# Nanobody mutations on a helical face of RaiA

The surface this nanobody covers on RaiA, a ribosome-associated translation inhibitor from Acetobacteraceae, consists mainly of two helices, with an adjoining strand and loop. Small nonpolar side chains lie there among histidines, glutamines and charged residues. All structures and outcomes below are predictions from a structural model, plausible but untested by experiment.

Target sequence: MQPKPPTDGDAASRIIVSGHQVDVGDALRAHATEQLEALGRKYFDKAEDATCTFSRTGKGGFGCTIRVHSGRGLYFDGEAEHAAAPGAFAQALEHVAKQLRRRKRELREDKPVNPTRDGVL

Starting nanobody: EVQLQASGGGLVQAGGSLRLSCAASRSISSFLVMGWYRQAPGKQRELVASIFNDGYIYYPDSVKGRFAISRDNAENTVYLQMNSLKPEDTAVYYCNTVTGPSRSFWGQGTQVTVSS

The two are predicted to dock like this:
Amino acid sequence: MQPKPPTDGDAASRIIVSGHQVDVGDALRAHATEQLEALGRKYFDKAEDATCTFSRTGKGGFGCTIRVHSGRGLYFDGEAEHAAAPGAFAQALEHVAKQLRRRKRELREDKPVNPTRDGVL
Amino acid sequence: EVQLQASGGGLVQAGGSLRLSCAASRSISSFLVMGWYRQAPGKQRELVASIFNDGYIYYPDSVKGRFAISRDNAENTVYLQMNSLKPEDTAVYYCNTVTGPSRSFWGQGTQVTVSS
């Protein structure tokens, strides 16, 4: 039986940074968490859920997969591979950021009728 | 297209210091992350330092406290100060930059040899 589900609202984002067969380390985990929190504050009016998973590739490099679920039910994924985990994270995060910028631009071009939150994700 | 040129390698005695430079062909102020890597013969290339655009810096434990990465946006250059060098630091050193979600570039290597 799962614990009580989290409440919706302006509460802090739920962000999980993990490694699949990778020891992420405290510094990179903290940095990734801070960056994903900042991303959510920039683009969402409600708390978001995000996961950031680091992995090893079969060729000695690193992968990073980021999944962001907005409080409005929108879903954004980014993944990348790089010779190092920080580089994979930077590329995966930029994939997500580009999707968010594009989606926000599309909502503004559709001219939403809510005048106080034009193009809210 | 970004071109990176690494320099400053050489032969040094154990306990010594070297400073590597990585000059970029364009402004580095918007690059997402720059990093130094090394590869010894028969081993996989490994990260030794990263610096993010926001100033966050990462080091693996093997070099923490001995190596320092820095950047000079005016000179479009990233540096690696290597102190307390050990024979196991012997490798070809490469710099890399991530400029976008699908854009990453490598420089040519510079040899560092640490004699015991």
């Amino acid at each position: 039986m799962q614990p009580k589900p989290p409440t919706d609202g302006d509460a802090a984002s739920r962000i999980i940074v993990s490694g699949h067969q990778v020891d992420v380390g405290d510094a990179l985990r903290a940095h990734a968490t801070e960056q994903l929190e900042a991303l959510g504050r920039k683009y969402f009016d409600k708390a978001e859920d995000a996961t950031c998973t680091f992995s090893r590739t079969g060729k000695g490099g690193f992968g990073c997969t980021i999944r962001v679920h907005s409080g409005r039910g929108l879903y954004f994924d980014g993944e990348a591979e790089h010779a190092a985990a920080p580089g994979a994270f930077a590329q995966a995060l930029e994939h997500v950021a580009k999707q968010l910028r594009r989606r926000k631009r599309e909502l503004r071009e559709d001219k939403p009728v809510n005048p106080t939150r034009d193009g809210v994700l | 297209e970004v071109q990176l040129q690494a320099s400053g390698g050489g032969l040094v005695q154990a306990g010594g210091s070297l400073r590597l430079s990585c000059a970029a062909s364009r402004s580095i102020s918007s690059f997402l992350v720059m990093g130094w890597y090394r590869q010894a013969p028969g081993k996989q290339r490994e990260l030794v330092a990263s610096i993010f655009n926001d100033g966050y810096i990462y080091y693996p434990d093997s070099v923490k406290g001995r190596f320092a990465i820095s950047r000079d946006n005016a000179e479009n250059t990233v540096y690696l100060q290597m102190n307390s060098l050990k024979p196991e630091d012997t490798a070809v050193y490469y710099c890399n930059t991530v400029t976008g979600p699908s854009r990453s570039f490598w420089g040519q290597g510079t040899q560092v040899t640490v004699s015991s």

Numbering runs sequentially along each chain and follows no antibody scheme. Mutations are always in the binder. Each design is built on the baseline, the best design so far, and compared with it.

## Design 1: G100A, S102T, S104L

Following G100A, S102T and S104L, predicted binding is greatly reduced. All three CDR3 residues originally just graze target Q91, with S102 also near target H95 and S104 near H82. The variant has no reliable pose, so its contacts are unknown. Each mutation adds bulk, which may crowd a closely fitting loop.

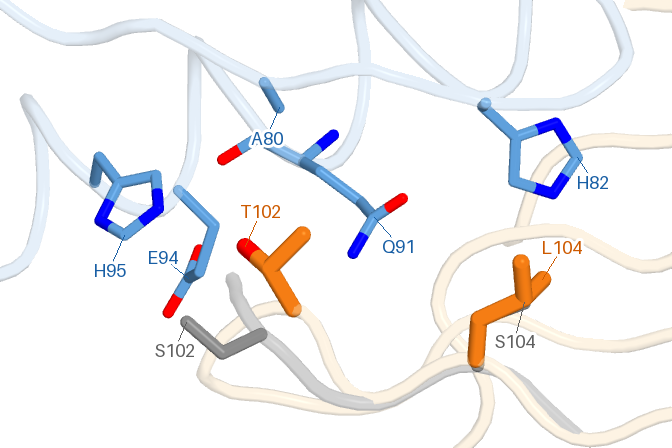
S104L and S102T overlaid on the earlier pose near target H82, Q91 and H95, with old side chains gray, new ones orange and target residues blue. Throughout, dashed lines are the polar contacts of just the one model drawn; only those that persist from model to model count as bonds in the text.

## Design 2: L32Y, N96K, R103V

Model output for L32Y, N96K and R103V: impaired binding. In the baseline, L32 in CDR1 rests against target E94, while in CDR3 N96 hydrogen-bonds to target H82 and R103 brushes Q91. The variant cannot be placed with confidence. A long, charged lysine may be a poor substitute for the short amide, though the other mutations could matter as much.

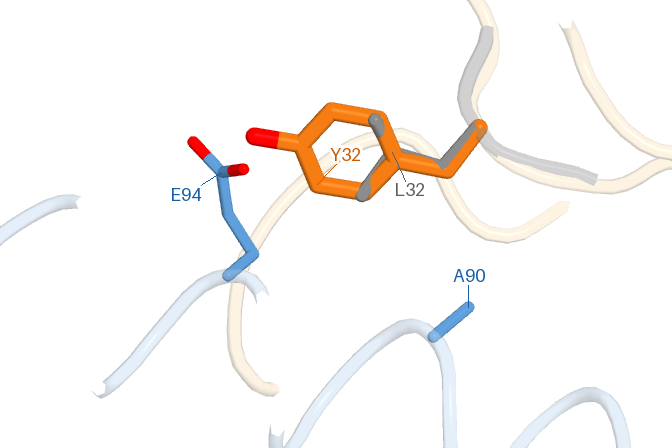
L32Y overlaid on the earlier pose beside target A90 and E94.

## Design 3: I57K, S104N

Flagging I57K with S104N: the model suggests tighter binding than the baseline. Position 57 in CDR2 makes no lasting target contact with either side chain. In CDR3, S104 only skims target H82 and Q91, whereas the longer asparagine packs against H82 and hydrogen-bonds to Q91. Binder Y58 also picks up target L28. The new amide is a plausible source of the gain, but it is not tested alone. Both mutations enter the baseline.

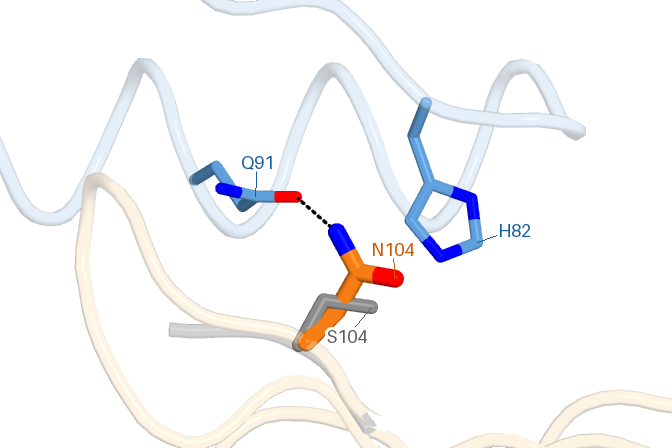
S104N with target H82 and Q91.

## Design 4: S50Y, D54N, N104H

Against the target, the S50Y, D54N, N104H variant is predicted to perform far worse than the baseline. Beforehand, CDR2 has S50 just reaching target P86 and D54 hydrogen-bonding to Q35, while N104 engages target H82 and Q91. No dependable pose emerges afterward. Tyrosine may simply be too large for the space beside P86.

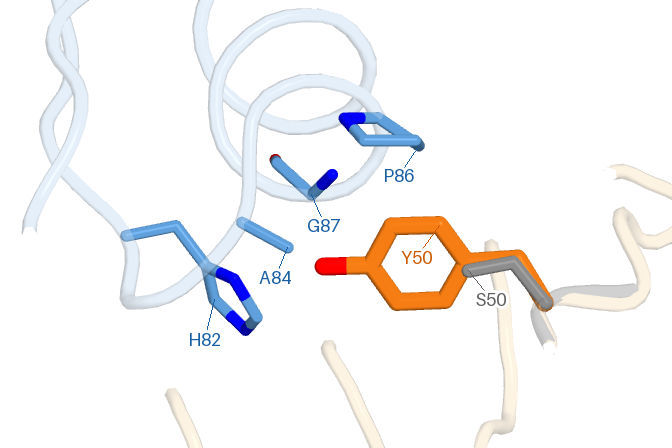
S50Y overlaid on the earlier pose near target A84, P86 and G87.

## Design 5: F52W, Y56Q, G100S

Modeling suggests that, with F52W, Y56Q and G100S, the binder loses much of its affinity. The baseline holds target H31 with two CDR2 rings: F52 also touches target P86, and Y56 hydrogen-bonds to the backbone of A27. G100 lies lightly against target Q91. The new pose is uncertain, but enlarging one ring while removing the other could upset the fit around H31.

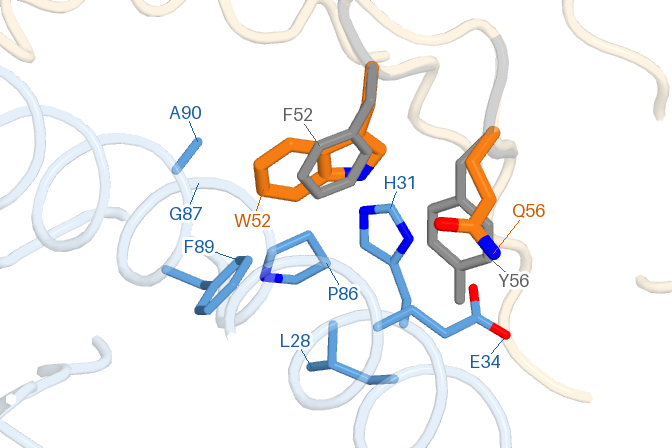
F52W and Y56Q overlaid on the earlier pose around target L28, H31 and P86.

## Design 6: Y56G, V98I, G100S

What Y56G, V98I and G100S do to predicted binding is reduce it sharply. Glycine removes the whole side chain that meets target A27 and H31. The other mutations enlarge V98, which sits against target H82 and Q91 in CDR3, and the nearby G100. Without a trustworthy pose, the missing tyrosine is only a likely suspect.

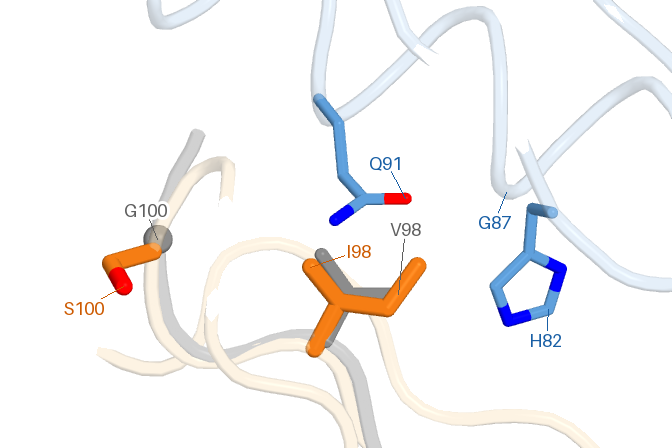
V98I and G100S with target H82, G87 and Q91.

## Design 7: Y56N, P101G

Following Y56N and P101G, modeled binding is much weaker. N56 still contacts target H31 and hydrogen-bonds to it, but the bond to A27 is gone. In CDR3, P101 lies against target E94, H95 and K98, with backbone hydrogen bonds to Q91 and H95; glycine merely brushes E94. Binder S102 takes over bonds to Q91 and H95, while N104 loses its own to Q91. These substitute bonds apparently cannot make up for the changes, which include losing proline's packing and rigidity.

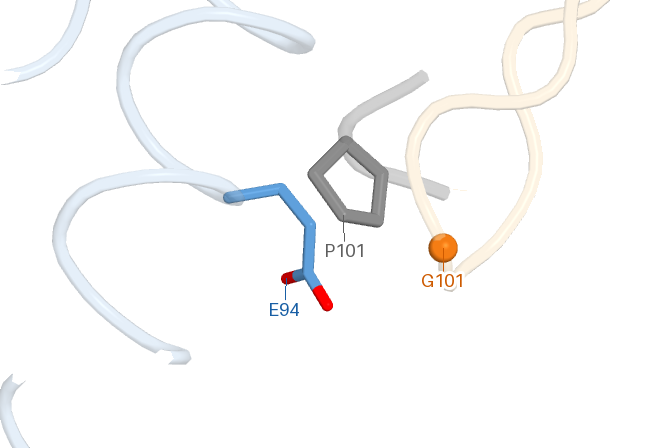
P101G beside target E94, with the old binder overlaid on the new pose.

## Design 8: L32D, D54Y, P101D

Model output for L32D, D54Y and P101D: severely impaired binding. L32 and P101 both offer nonpolar surfaces to target E94, and D54 bonds to target Q35. The model finds no convincing pose for the variant. Two aspartates near a glutamate would invite repulsion, and tyrosine is unlikely to reproduce the short reach to Q35.

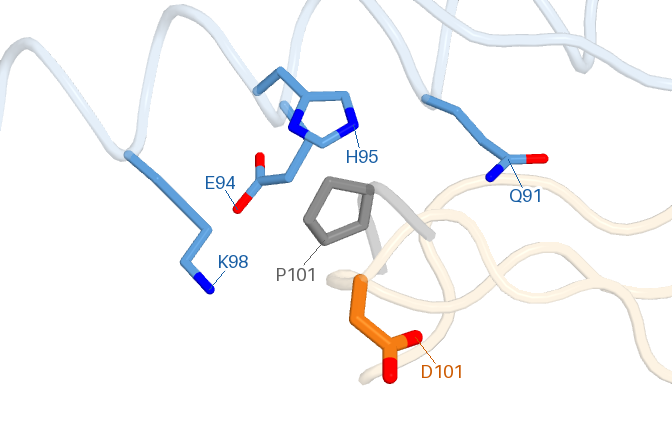
P101D overlaid on the earlier pose among target Q91, E94, H95 and K98.

## Design 9: Y56R, T99V, R103G

Flagging Y56R, T99V and R103G: computed binding is probably looser than the baseline. R56 keeps contact with target H31 and forms a salt bridge with E34, but gives up the bond to A27. Binder D54 switches from target Q35 to H31 and comes close to the like-charged E34. Binder N104 exchanges its packing on H82 and bond to Q91 for a bond to H82. In CDR3, position 99 stays off the target and 103 stays marginal. The salt bridge seems too little to offset this rearrangement.

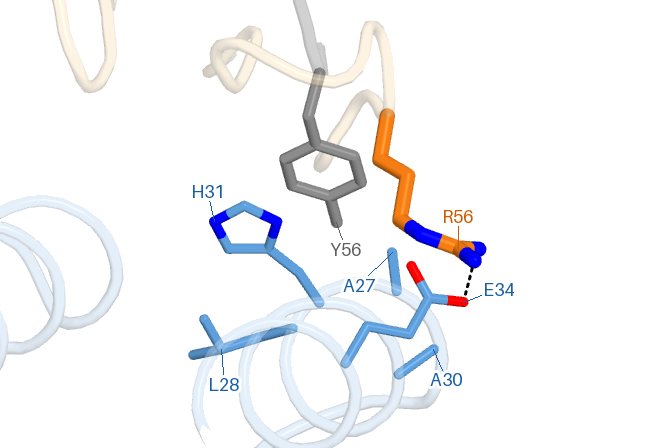
Y56R with target A27, H31 and E34.

## Design 10: L32V, F52Y

The L32V, F52Y variant is expected to bind far worse than the baseline. Valine shortens the side chain that reaches target E94, and tyrosine adds a hydroxyl to the ring lying against target H31 and P86. The resulting pose is unreliable. Burying a hydroxyl without a partner can be costly, but the two effects cannot be separated here.

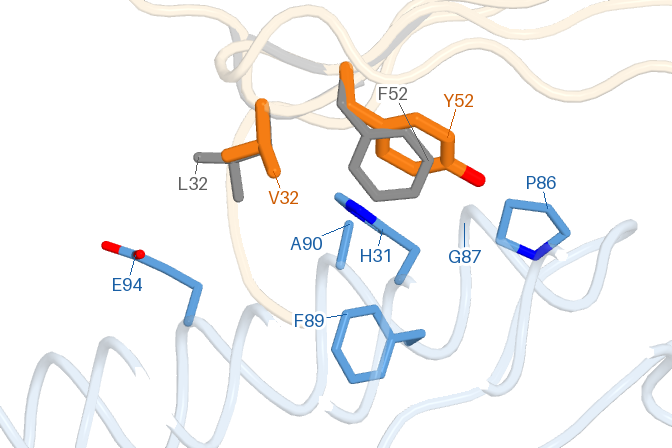
F52Y and L32V overlaid on the earlier pose near target H31, P86, A90 and E94.

## Design 11: L32N, Y56M

Modeling suggests that L32N with Y56M costs the binder affinity. N32 only grazes target A90 and E94, where leucine packed against E94. M56 touches target A27 and H31 but has no hydroxyl for the backbone bond. Binder Y37 gains target H82, V98 shifts from H82 to A90, and P101 loses K98. Nonpolar contact alone may not replace what tyrosine provides.

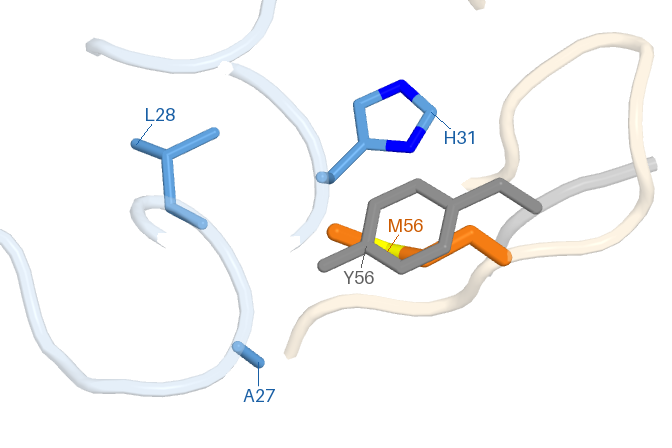
Y56M with target A27, L28 and H31.

## Design 12: D54Q, V98Y, P101R

The predicted effect of D54Q, V98Y and P101R is a large drop in binding. The original residues bond to target Q35, rest on H82 and Q91, and span Q91 to K98, respectively. All three replacements are longer, and no clear pose results. Tyrosine may overfill the valine site, while arginine frees the backbone and brings positive charge near target K98.

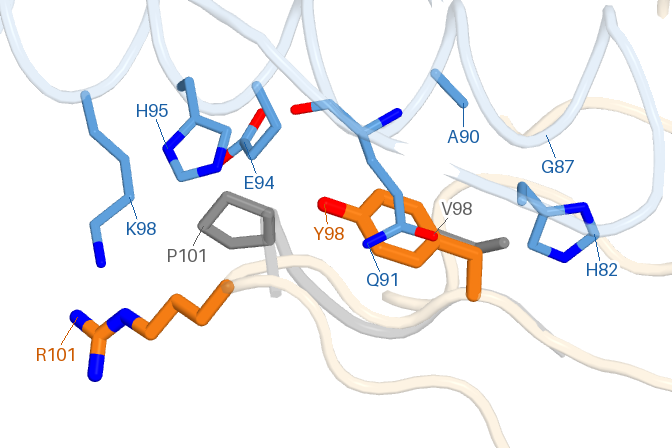
P101R and V98Y overlaid on the earlier pose near target H82, Q91, E94, H95 and K98.

## Design 13: F52Y, Y58F, N96L

Following F52Y, Y58F and N96L, predicted binding falls steeply. F52 again gains a hydroxyl near target H31 and P86, while Y58, the CDR2 residue against target L28 and P86, loses one. Leucine cannot make the side-chain bond from N96 to target H82. The pose is unresolved. A second heavy loss involving F52Y adds suspicion without isolating it.

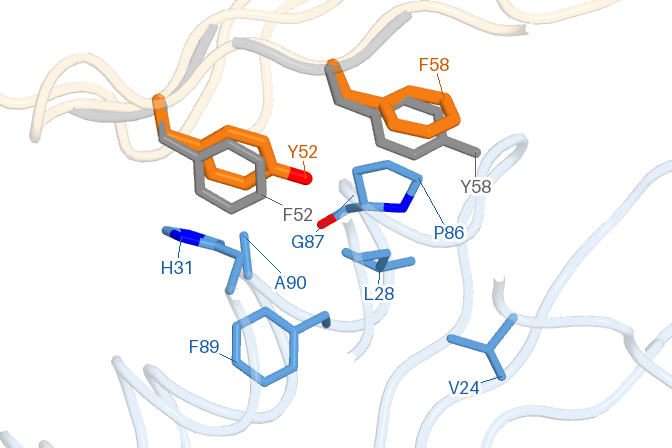
F52Y and Y58F overlaid on the earlier pose near target L28, H31 and P86.

## Design 14: Y58M, R103G, N104S

Model output for Y58M, R103G and N104S: improved binding. Where Y58 touches target L28 and P86, the flexible methionine settles against A27, L28 and H31. Position 103 remains at the fringe of target Q91. The restored S104 hydrogen-bonds to H82 in place of asparagine's contacts with H82 and Q91, and binder L32 adds target A90. Better packing along the helix may explain the gain. All three mutations carry forward.

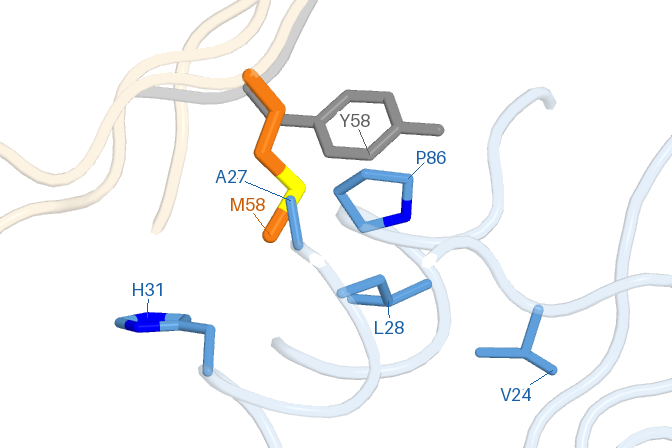
Y58M with target A27, L28, H31 and P86.

## Design 15: Y56S, S102W, S104T

Flagging Y56S, S102W and S104T: predicted binding is far looser than the baseline. S56 barely reaches target H31 and Q35, and the bond to A27 disappears. W102 makes no steady contact, where serine skimmed Q91 and H95, and T104 drops the bond to H82. Binder F52 gains target A90, but P101 loses E94 and its backbone bonds to Q91 and H95. Both CDR2 and CDR3 appear to lose their hold.

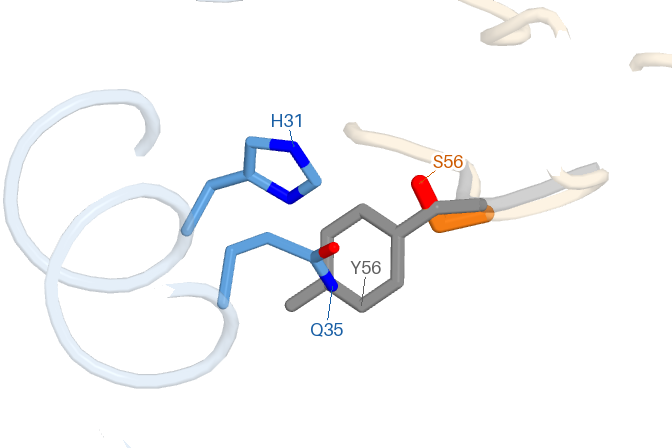
Y56S near target H31 and Q35, with the old binder overlaid on the new pose.

## Design 16: L32Y, F52L, P101Y

Against the target, the L32Y, F52L, P101Y variant performs far worse than the baseline in the model. It replaces the leucine on target A90 and E94, the ring on H31 and P86, and the proline beside H95. No pose can be trusted. Two tyrosines may compete for room near E94, while leucine lacks phenylalanine's flat face.

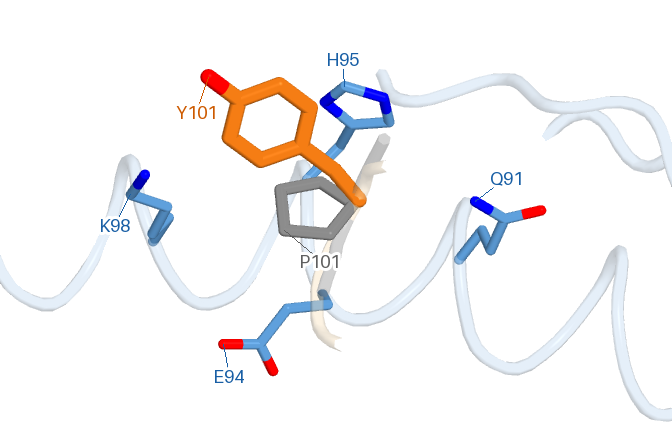
P101Y overlaid on the earlier pose among target Q91, E94, H95 and K98.

## Design 17: V33I, M58I, G103R

Modeling suggests that, with V33I, M58I and G103R, the binder gains affinity. In CDR1, V33 touches only target A90, while isoleucine also covers P86 and G87. I58 keeps target A27 and L28 and trades H31 for P86. The restored R103 remains marginal at Q91. Binder F52 gains target F89, although G100 loses a backbone bond to Q91. Fuller nonpolar packing around P86 is the likely benefit, and the three mutations join the baseline.

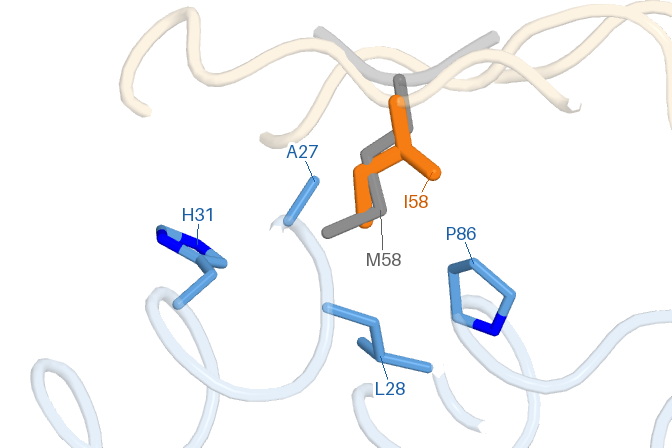
M58I with target A27, L28, H31 and P86.

## Design 18: S30T, Y56L, V98I

What S30T, Y56L and V98I do to modeled binding is weaken it. Position 30 in CDR1 stays clear of the target. L56 retains target H31 but loses both packing and hydrogen bonding with A27. I98 adds target G87 to H82 and Q91, and binder Y37 gains H82, while S104 loses its bond there. The added packing seems not to repay the lost contacts.

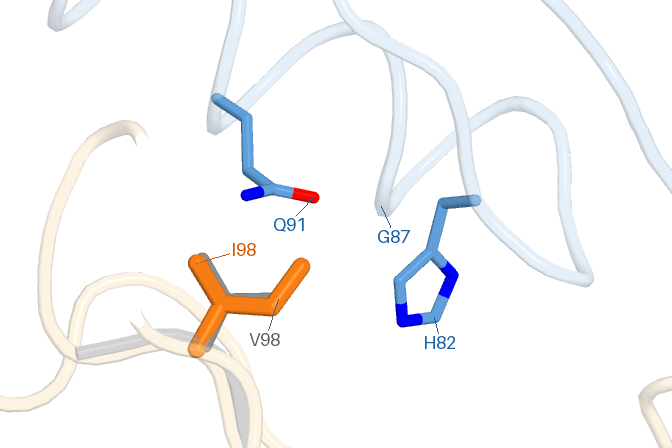
V98I with target H82, G87 and Q91.

## The final design

Design 17 is the best overall, with a confidently modeled interface and predicted binding far better than the start. Its net mutations are V33I, I57K and Y58I, since positions 103 and 104 return to their original residues.

Final nanobody: EVQLQASGGGLVQAGGSLRLSCAASRSISSFLIMGWYRQAPGKQRELVASIFNDGYKIYPDSVKGRFAISRDNAENTVYLQMNSLKPEDTAVYYCNTVTGPSRSFWGQGTQVTVSS

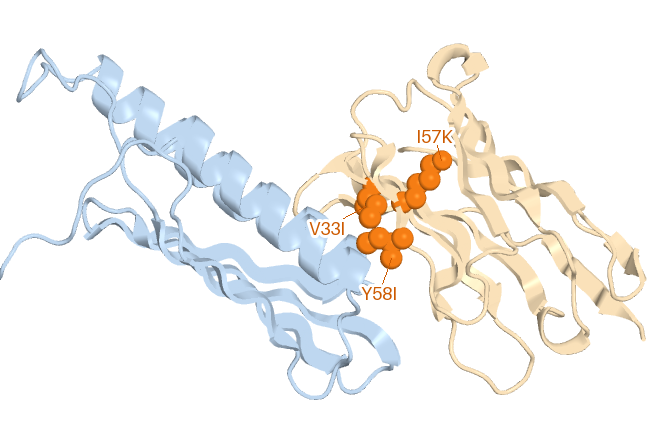
The final complex, with the target pale blue, the binder pale orange and side chains that differ from the start as orange spheres.

## What this target wants

The predictions favor nonpolar packing around target P86. Binder I33 covers P86, G87 and A90, I58 joins P86 to A27 and L28, and F52 meets H31, P86 and F89. Framework residues Y37, L47 and W106 cover the neighboring A83 and A84, though they are never varied.

Along the helix bearing target H31, the model favors Y56, which combines ring packing with a bond to the A27 backbone, and D54 for its bond to Q35. Along the other helix, it favors L32 against E94, a compact V98 against Q91, and P101, which packs on E94, H95 and K98 while its backbone bonds to Q91 and H95. Target H82 suits small polar partners: N96, and serine or asparagine at 104.

The predictions argue against replacing F52, Y56 or P101, placing acids near target E94, or adding large side chains at 50, 98 and 102. Because every design combines mutations, these preferences are inferences, best supported where different substitutions at one position repeatedly accompany a predicted loss.